# Substitutions in a minibinder against an excisionase-family protein

The target was an excisionase-family DNA binding domain-containing protein from Actinomycetes.

Target sequence: MTNPRHRTDNEQLLTPSEVATLFRVDPKTVTRWAKAGKLTSIRTLGGHRRYRESEVRSLLEGNTNHTLG

Starting binder: SIEEELAGKSDEELALNLKEQFDQFRKIGSRQALELIADNAKEILKRRPKVLEEARKKYDSPAFIAFLERAAREAQ

Predicted starting complex, target first:
């Protein structure tokens, strides 16, 4: 299970801590946002939350304020 | 809980954290990221209103202060 797709950099799932580092907040804040529906979370088999890097990066990009048209 | 998250941090530290978050996302211009940071500021300011006072004392940044004042109004 070491093919490039299994280790994809552009579709990587981020942990709450990784997202928190990007937003400069506490990881518990990220979880709170997910529970409030402000971020889409994916549950692992162990029940831990993960976040799509593409969604997180889209939020972090400039000029995204027109997505609701 | 958010209370436990905040209990280990001073009002000055919380103000610095918010300043760093605001500066990062204001430069990038991401409205959605700033709205998430504003939600975080709102939850902090509900519980720790002196954080705004600390920010006013420490930072000469009218845009940042306006951002926090808006979050404080929405926290009510």

None of these binders was made or assayed, so every structure and binding effect here is a prediction.

## Trial 1: R31F

Binder Arg31, in helix 3, rested against target Asn65. Phenylalanine was predicted to be tolerated but brought no gain, and the starting design remained the running best. The variant could not be placed reliably, leaving the ring's contacts unknown.

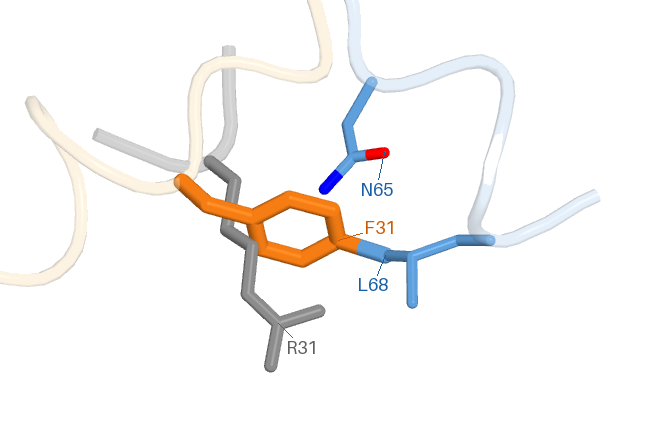
R31F beside target Asn65 and Leu68, with the old side chain gray, the new one orange and target residues blue. The close-ups each come from a single predicted structure, whose polar contacts are dashed; some don't hold up in repeat predictions, and the text doesn't count them.

## Trial 2: E20T

In binder helix 2, Glu20 formed a salt bridge with target Arg24. With threonine, predicted affinity was essentially unchanged, and glutamate stayed. The bridge may have been dispensable, though no dependable pose emerged to confirm that.

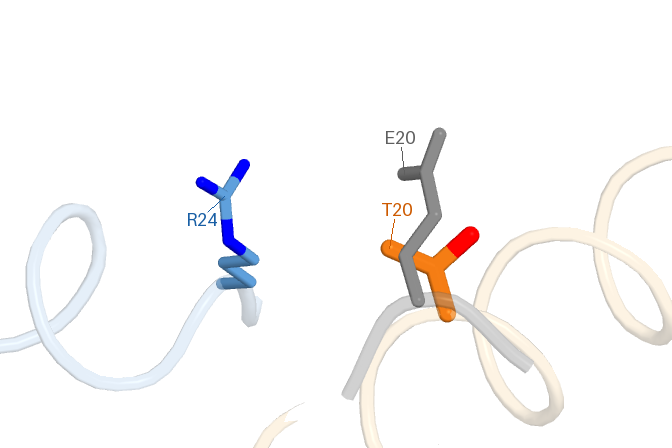
E20T beside target Arg24.

## Trial 3: L36K

Leu36, in binder helix 3, lay against target Phe23, Trp33 and Lys38. Lysine was predicted to be damaging and was dropped. Its placement was uncertain, but a charge would probably be costly to bury there, especially beside the target's own lysine.

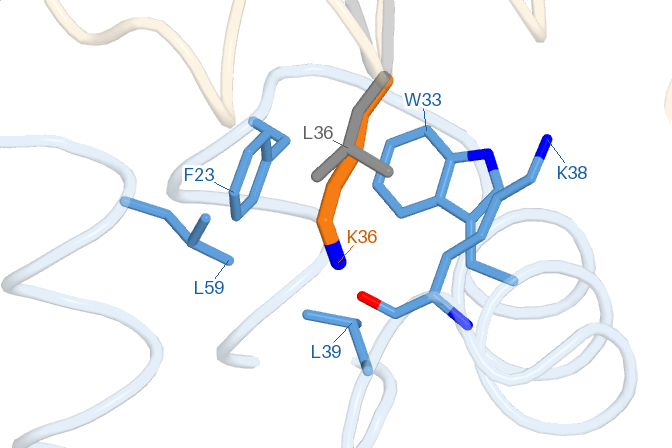
L36K laid onto the earlier pose, with target Phe23, Trp33 and Lys38.

## Trial 4: E35K

Glu35, in binder helix 3, had no persistent target contact. Predicted affinity increased with lysine, giving a new running best. Lys35 had no steady partner either, but binder Lys9 gained a salt bridge to target Asp26, and binder Glu5 no longer sat near that acid. Binder Gln32 lost its hydrogen bond to target Thr64. The benefit was presumably indirect, perhaps electrostatic.

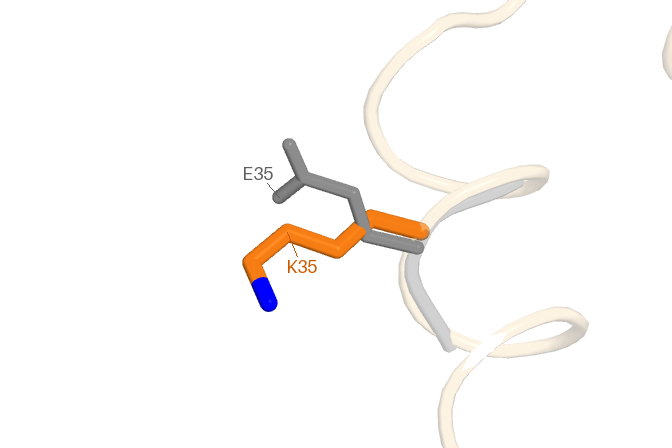
E35K, with no target residue near enough to draw.

## Trial 5: Q24L, A33W and I37H

Binder Gln24, in helix 2, hydrogen-bonded to target Arg24 and the Leu22 backbone. In helix 3, Ala33 shared a backbone hydrogen bond with target Leu59, and Ile37 grazed target Phe23, Val25 and Trp33. Together the substitutions were predicted to be severely damaging and were discarded. No clear pose resulted. Tryptophan may have crowded the closely approaching backbones, but its effect was not isolated.

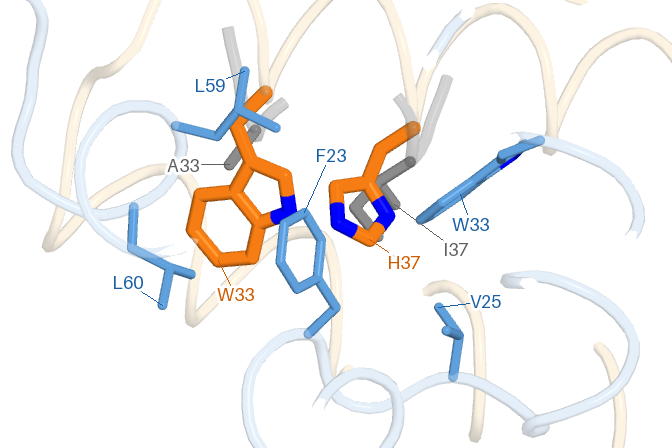
A33W and I37H among target Phe23, Val25, Trp33 and Leu59.

## Trial 6: Q24H

Here binder Gln24, the partner of target Leu22 and Arg24, changed alone. Histidine was predicted to be advantageous and entered the running best. It still packed against and hydrogen-bonded to Arg24, without the Leu22 bond. A flat, polar ring may suit the guanidinium group, although no added contact explained the gain.

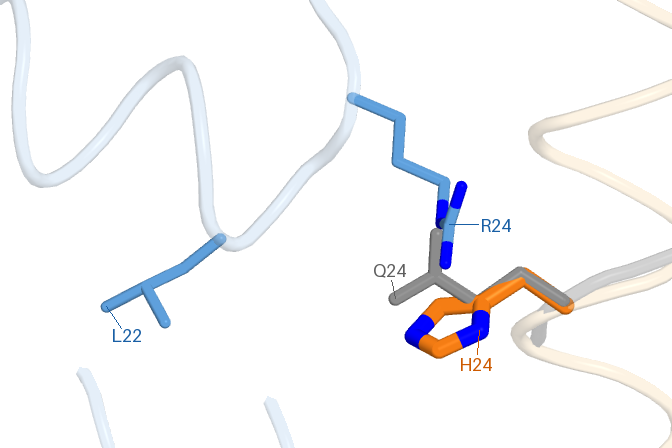
Q24H beside target Leu22 and Arg24.

## Trial 7: E5G, S30R and Q32N

Glu5, in binder helix 1, touched target Lys28, hydrogen-bonded to Thr29 and paired with Arg32. The binder's loop residue Ser30 bonded to the target backbone at Leu59, Leu60 and Gly62, while binder Gln32 leaned on Leu59. Predicted affinity decreased sharply, and the set was dropped. The pose was unresolved; disrupting polar contacts at separate sites plausibly contributed.

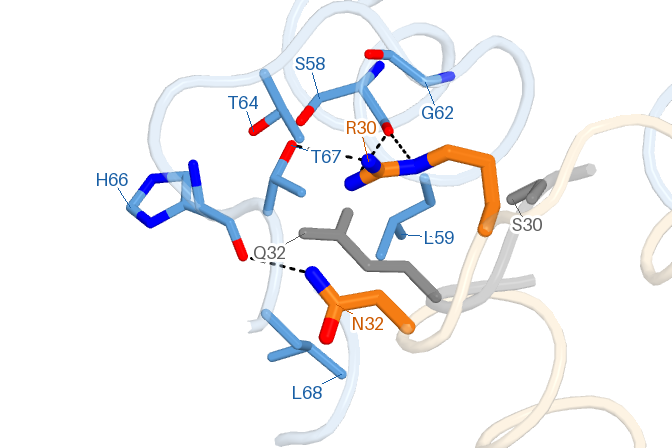
S30R and Q32N near target Ser58, Leu59 and Gly62.

## Trial 8: L36I, I37E and D39L

Along binder helix 3, Leu36 covered target Phe23 and Trp33, Ile37 brushed them, and Asp39 paired with target Lys38. This combination was predicted to be highly damaging and was not kept. It gave no trustworthy pose. Placing an acid beside aromatic rings, removing a salt bridge and shifting a side-chain branch could each have hurt.

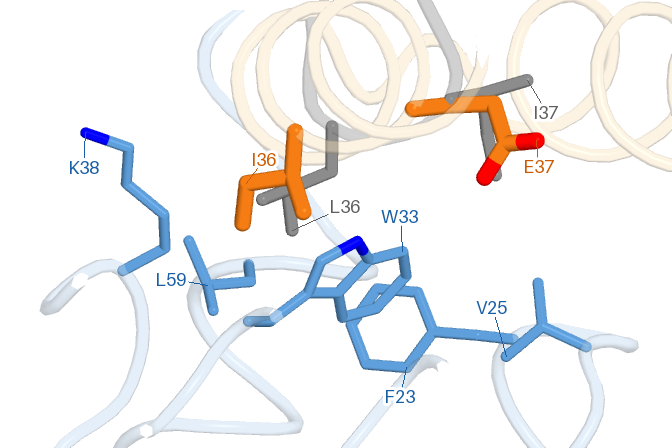
L36I and I37E near target Phe23, Val25, Trp33 and Lys38.

## Trial 9: Q32Y

Binder Gln32 lay against target Leu59. Tyrosine caused a large decrease in predicted affinity, so glutamine stayed. The ring touched target Leu59 and Gly62, while binder Ser30 and Ala33 gained packing against target Leu60 and Phe23, respectively. These contacts did not explain the loss.

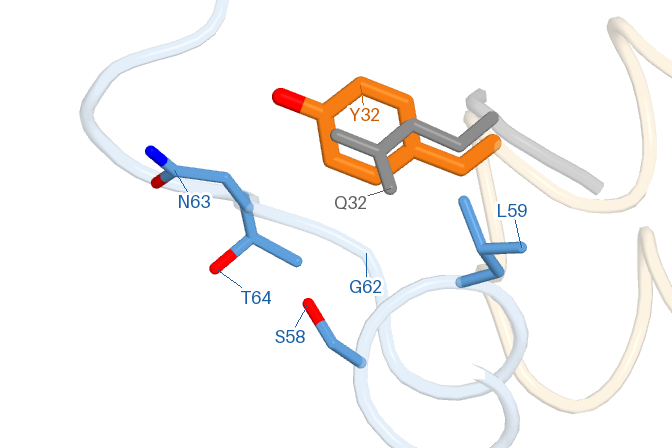
Q32Y near target Leu59 and Gly62.

## Trial 10: E5N

Binder Glu5 engaged target Lys28, Thr29 and Arg32. Asparagine was predicted to be strongly damaging and was rejected. The pose shifted: Asn5 bonded to the backbone of target Leu45, and binder Gln21 lost its packing against target Val25. The glutamate's salt bridge had probably helped orient the binder.

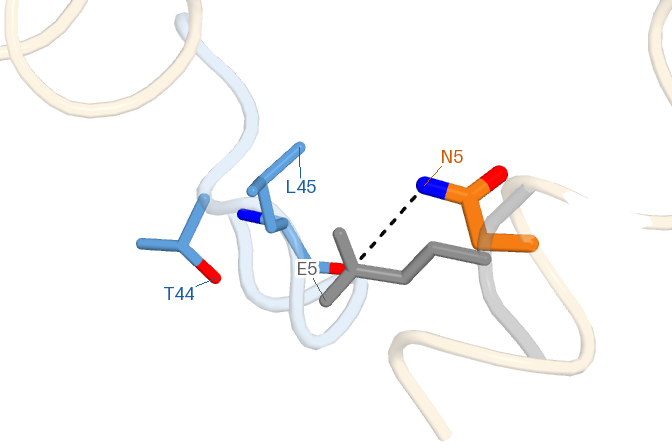
E5N near target Thr44 and Leu45, with the old binder laid onto the new pose.

## Trial 11: E4D, E20D and Q32K

Binder Glu4, in helix 1, skimmed target Lys28, Glu20 now only grazed target Arg24, and Gln32 contacted target Leu59. Predicted affinity increased, and all three substitutions joined the running best. Asp4 had no stable contact, Asp20 formed a salt bridge with Arg24, and Lys32 stayed against Leu59. Binder Ala33 also gained packing against target Phe23. The renewed bridge may have helped, but no substitution could be credited separately.

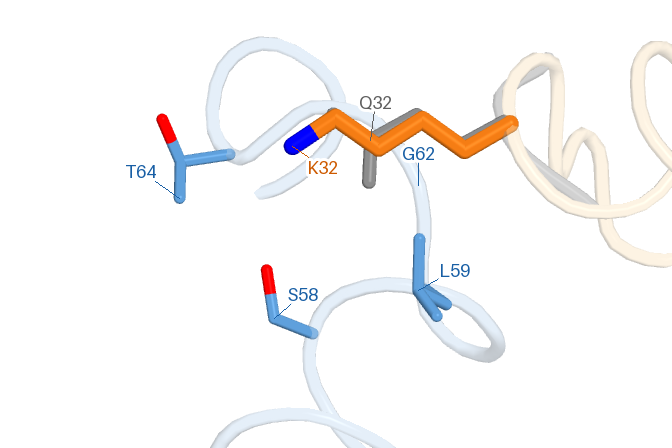
Q32K near target Ser58, Leu59, Gly62 and Thr64.

## Trial 12: I2Y, S30D and L36M

Binder Ile2, in helix 1, touched target Arg32; Ser30 bonded to the target backbone at Leu59 and Leu60; and Leu36 contacted target Phe23, Trp33 and Lys38. Predicted affinity decreased, and the running best stood.

Tyr2 added contact with target Thr29, and Met36 exchanged Lys38 for Leu59. Asp30 bonded to target His66 and the Glu61 backbone but approached Glu61's negative charge. Binder Glu5 lost its Thr29 contacts and Arg32 bridge, ending up near target Asp26. Those losses and like-charge encounters may have outweighed the new bonds.

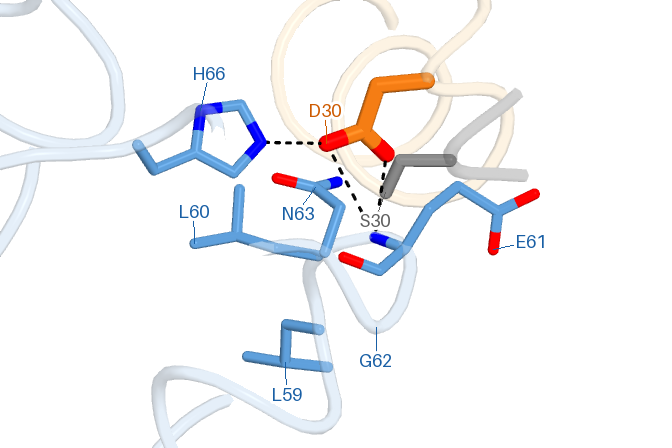
S30D near target Leu59, Leu60, Glu61 and His66.

## Trial 13: F25L

Phe25, in binder helix 2, spanned target Phe23 and Leu60. Leucine was predicted to be damaging and was set aside. It reached only Phe23, although binder Ile28 picked up Leu60 and binder His24 bonded to the target Leu22 backbone. The larger aromatic ring probably filled this hydrophobic site better.

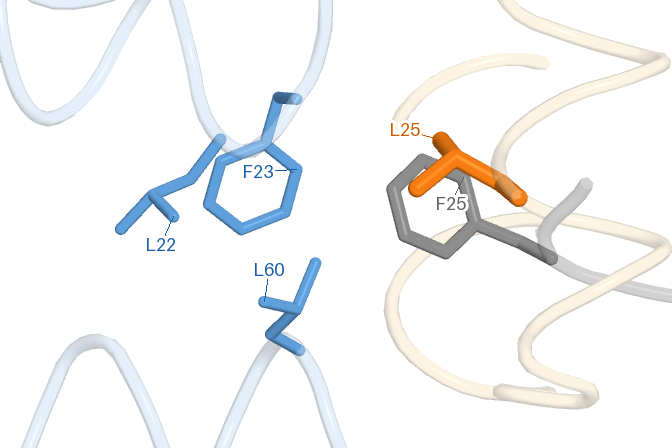
F25L beside target Leu22, Phe23 and Leu60.

## Trial 14: E5Y

Binder Glu5 still hydrogen-bonded to target Thr29 and paired with target Arg32. With tyrosine, predicted affinity decreased steeply, so glutamate was retained. No convincing pose was found, but, as with asparagine, losing the negative charge was a likely cause.

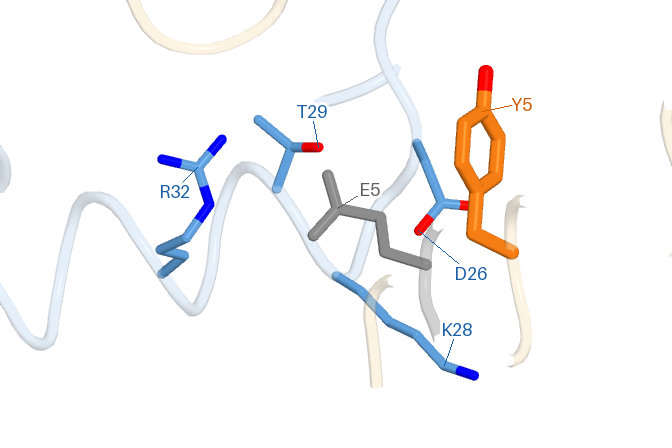
E5Y near target Asp26, Lys28, Thr29 and Arg32.

## Trial 15: L36M

Binder Leu36, against target Phe23, Trp33 and Lys38, was the only residue changed. Methionine was predicted to be tolerated, without displacing the running best. It kept the aromatic contacts and traded Lys38 for target Leu59, while binder Asn40 gained packing against Trp33. A flexible hydrophobic chain apparently sufficed, suggesting that trial 12's loss involved the other substitutions.

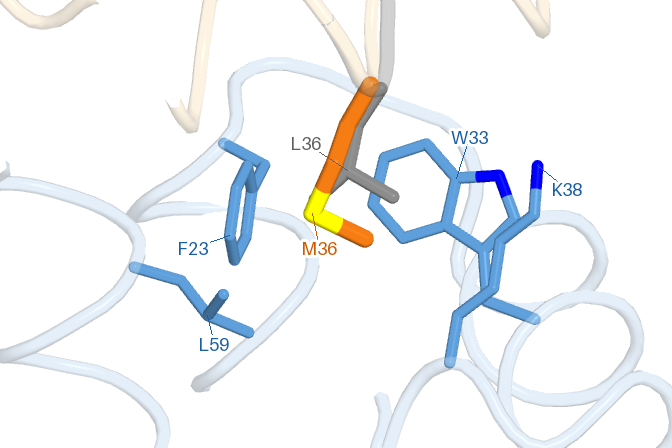
L36M among target Phe23, Trp33, Lys38 and Leu59.

## Trial 16: N40T

Asn40, in binder helix 3, hydrogen-bonded to target Arg32. Threonine left predicted affinity about level and was not adopted. It bonded to target Arg32 and Trp33, and binder Ile37 settled against Trp33. The hydroxyl seemed an adequate replacement for the amide.

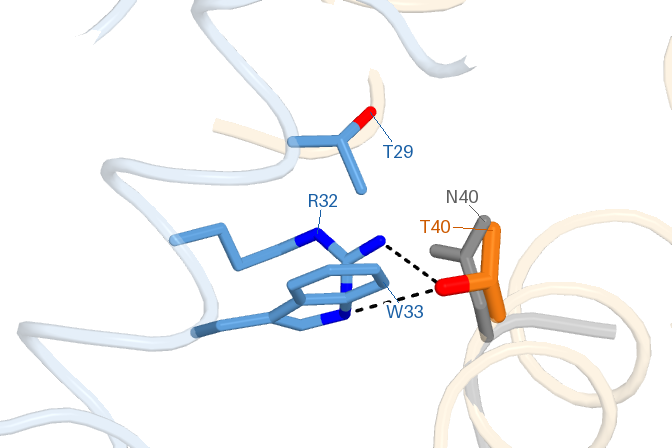
N40T beside target Thr29, Arg32 and Trp33.

## Trial 17: E5D, H24F and R70K

Binder Glu5 contacted target Lys28, Thr29 and Arg32, binder His24 bonded to target Arg24, and Arg70, in binder helix 5, had no lasting contact. The set was predicted to be damaging and was discarded. Asp5 kept the salt bridge but lost Thr29, Phe24 packed against Arg24 without a hydrogen bond, and Lys70 remained unengaged. Either missing bond could have mattered.

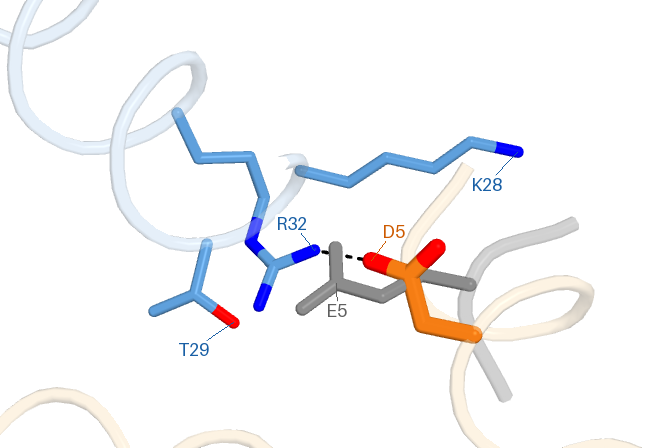
E5D beside target Lys28, Thr29 and Arg32.

## Trial 18: D20G, Q21I and L36A

Binder Asp20 paired with target Arg24, while its neighbor Gln21 bonded to that arginine's backbone and touched target Val25. Binder Leu36 covered target Phe23 and Trp33. Predicted affinity decreased greatly, and none of the substitutions was kept. The pose was uncertain; lost polar bonds, reduced hydrophobic packing and a helix loosened by glycine were all possible causes.

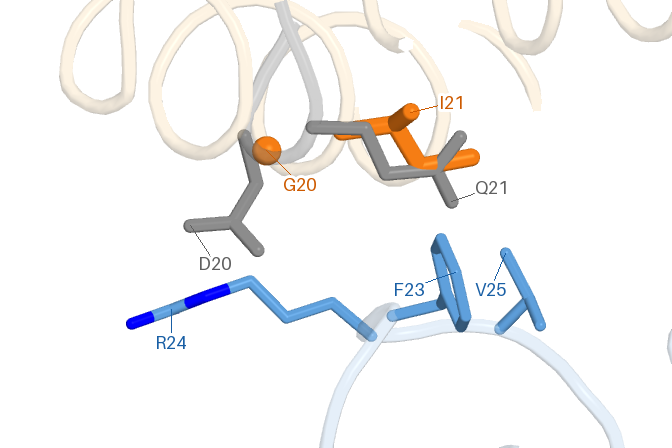
Q21I and D20G laid onto the earlier pose, near target Phe23, Arg24 and Val25.

## The final design: E4D, E20D, Q24H, Q32K and E35K

The best design overall came from trial 11 and included the substitutions from trials 4 and 6. Its interface was confidently modelled, and its predicted affinity was far above the starting design's.

Final binder: SIEDELAGKSDEELALNLKDQFDHFRKIGSRKALKLIADNAKEILKRRPKVLEEARKKYDSPAFIAFLERAAREAQ

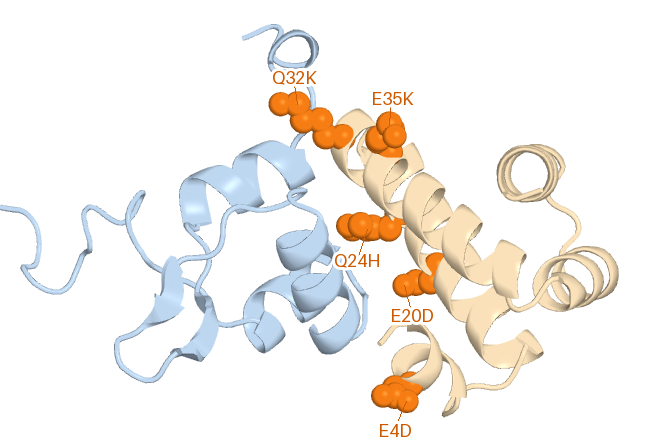
The final complex, with the target pale blue, the binder pale orange and the substituted side chains as orange spheres.

## What this target wants from a binder

The predictions favored a hydrophobic center: an aromatic binder Phe25 against target Phe23 and Leu60, and leucine or methionine at binder position 36 against target Phe23 and Trp33.

Around it, they favored binder Glu5 reaching target Thr29 and Arg32, and the polar ring of binder His24 against target Arg24, alongside binder Asp20 and Gln21. The best model also kept the binder's small Ser30 and Ala33 against the target backbone around Leu59, with binder Lys32 lying on that leucine. Binder Lys9 and Asp39 paired with target Asp26 and Lys38, respectively. Most of these supporting roles were not tested singly. Away from direct contact, lysine was favored over glutamate at binder position 35.

The predictions argued against neutral residues at binder position 5, a smaller side chain at 25, tyrosine at 32 and lysine at 36. Combined substitutions also suggested, less firmly, avoiding charge at 30, bulk at 33 and polar residues at 37.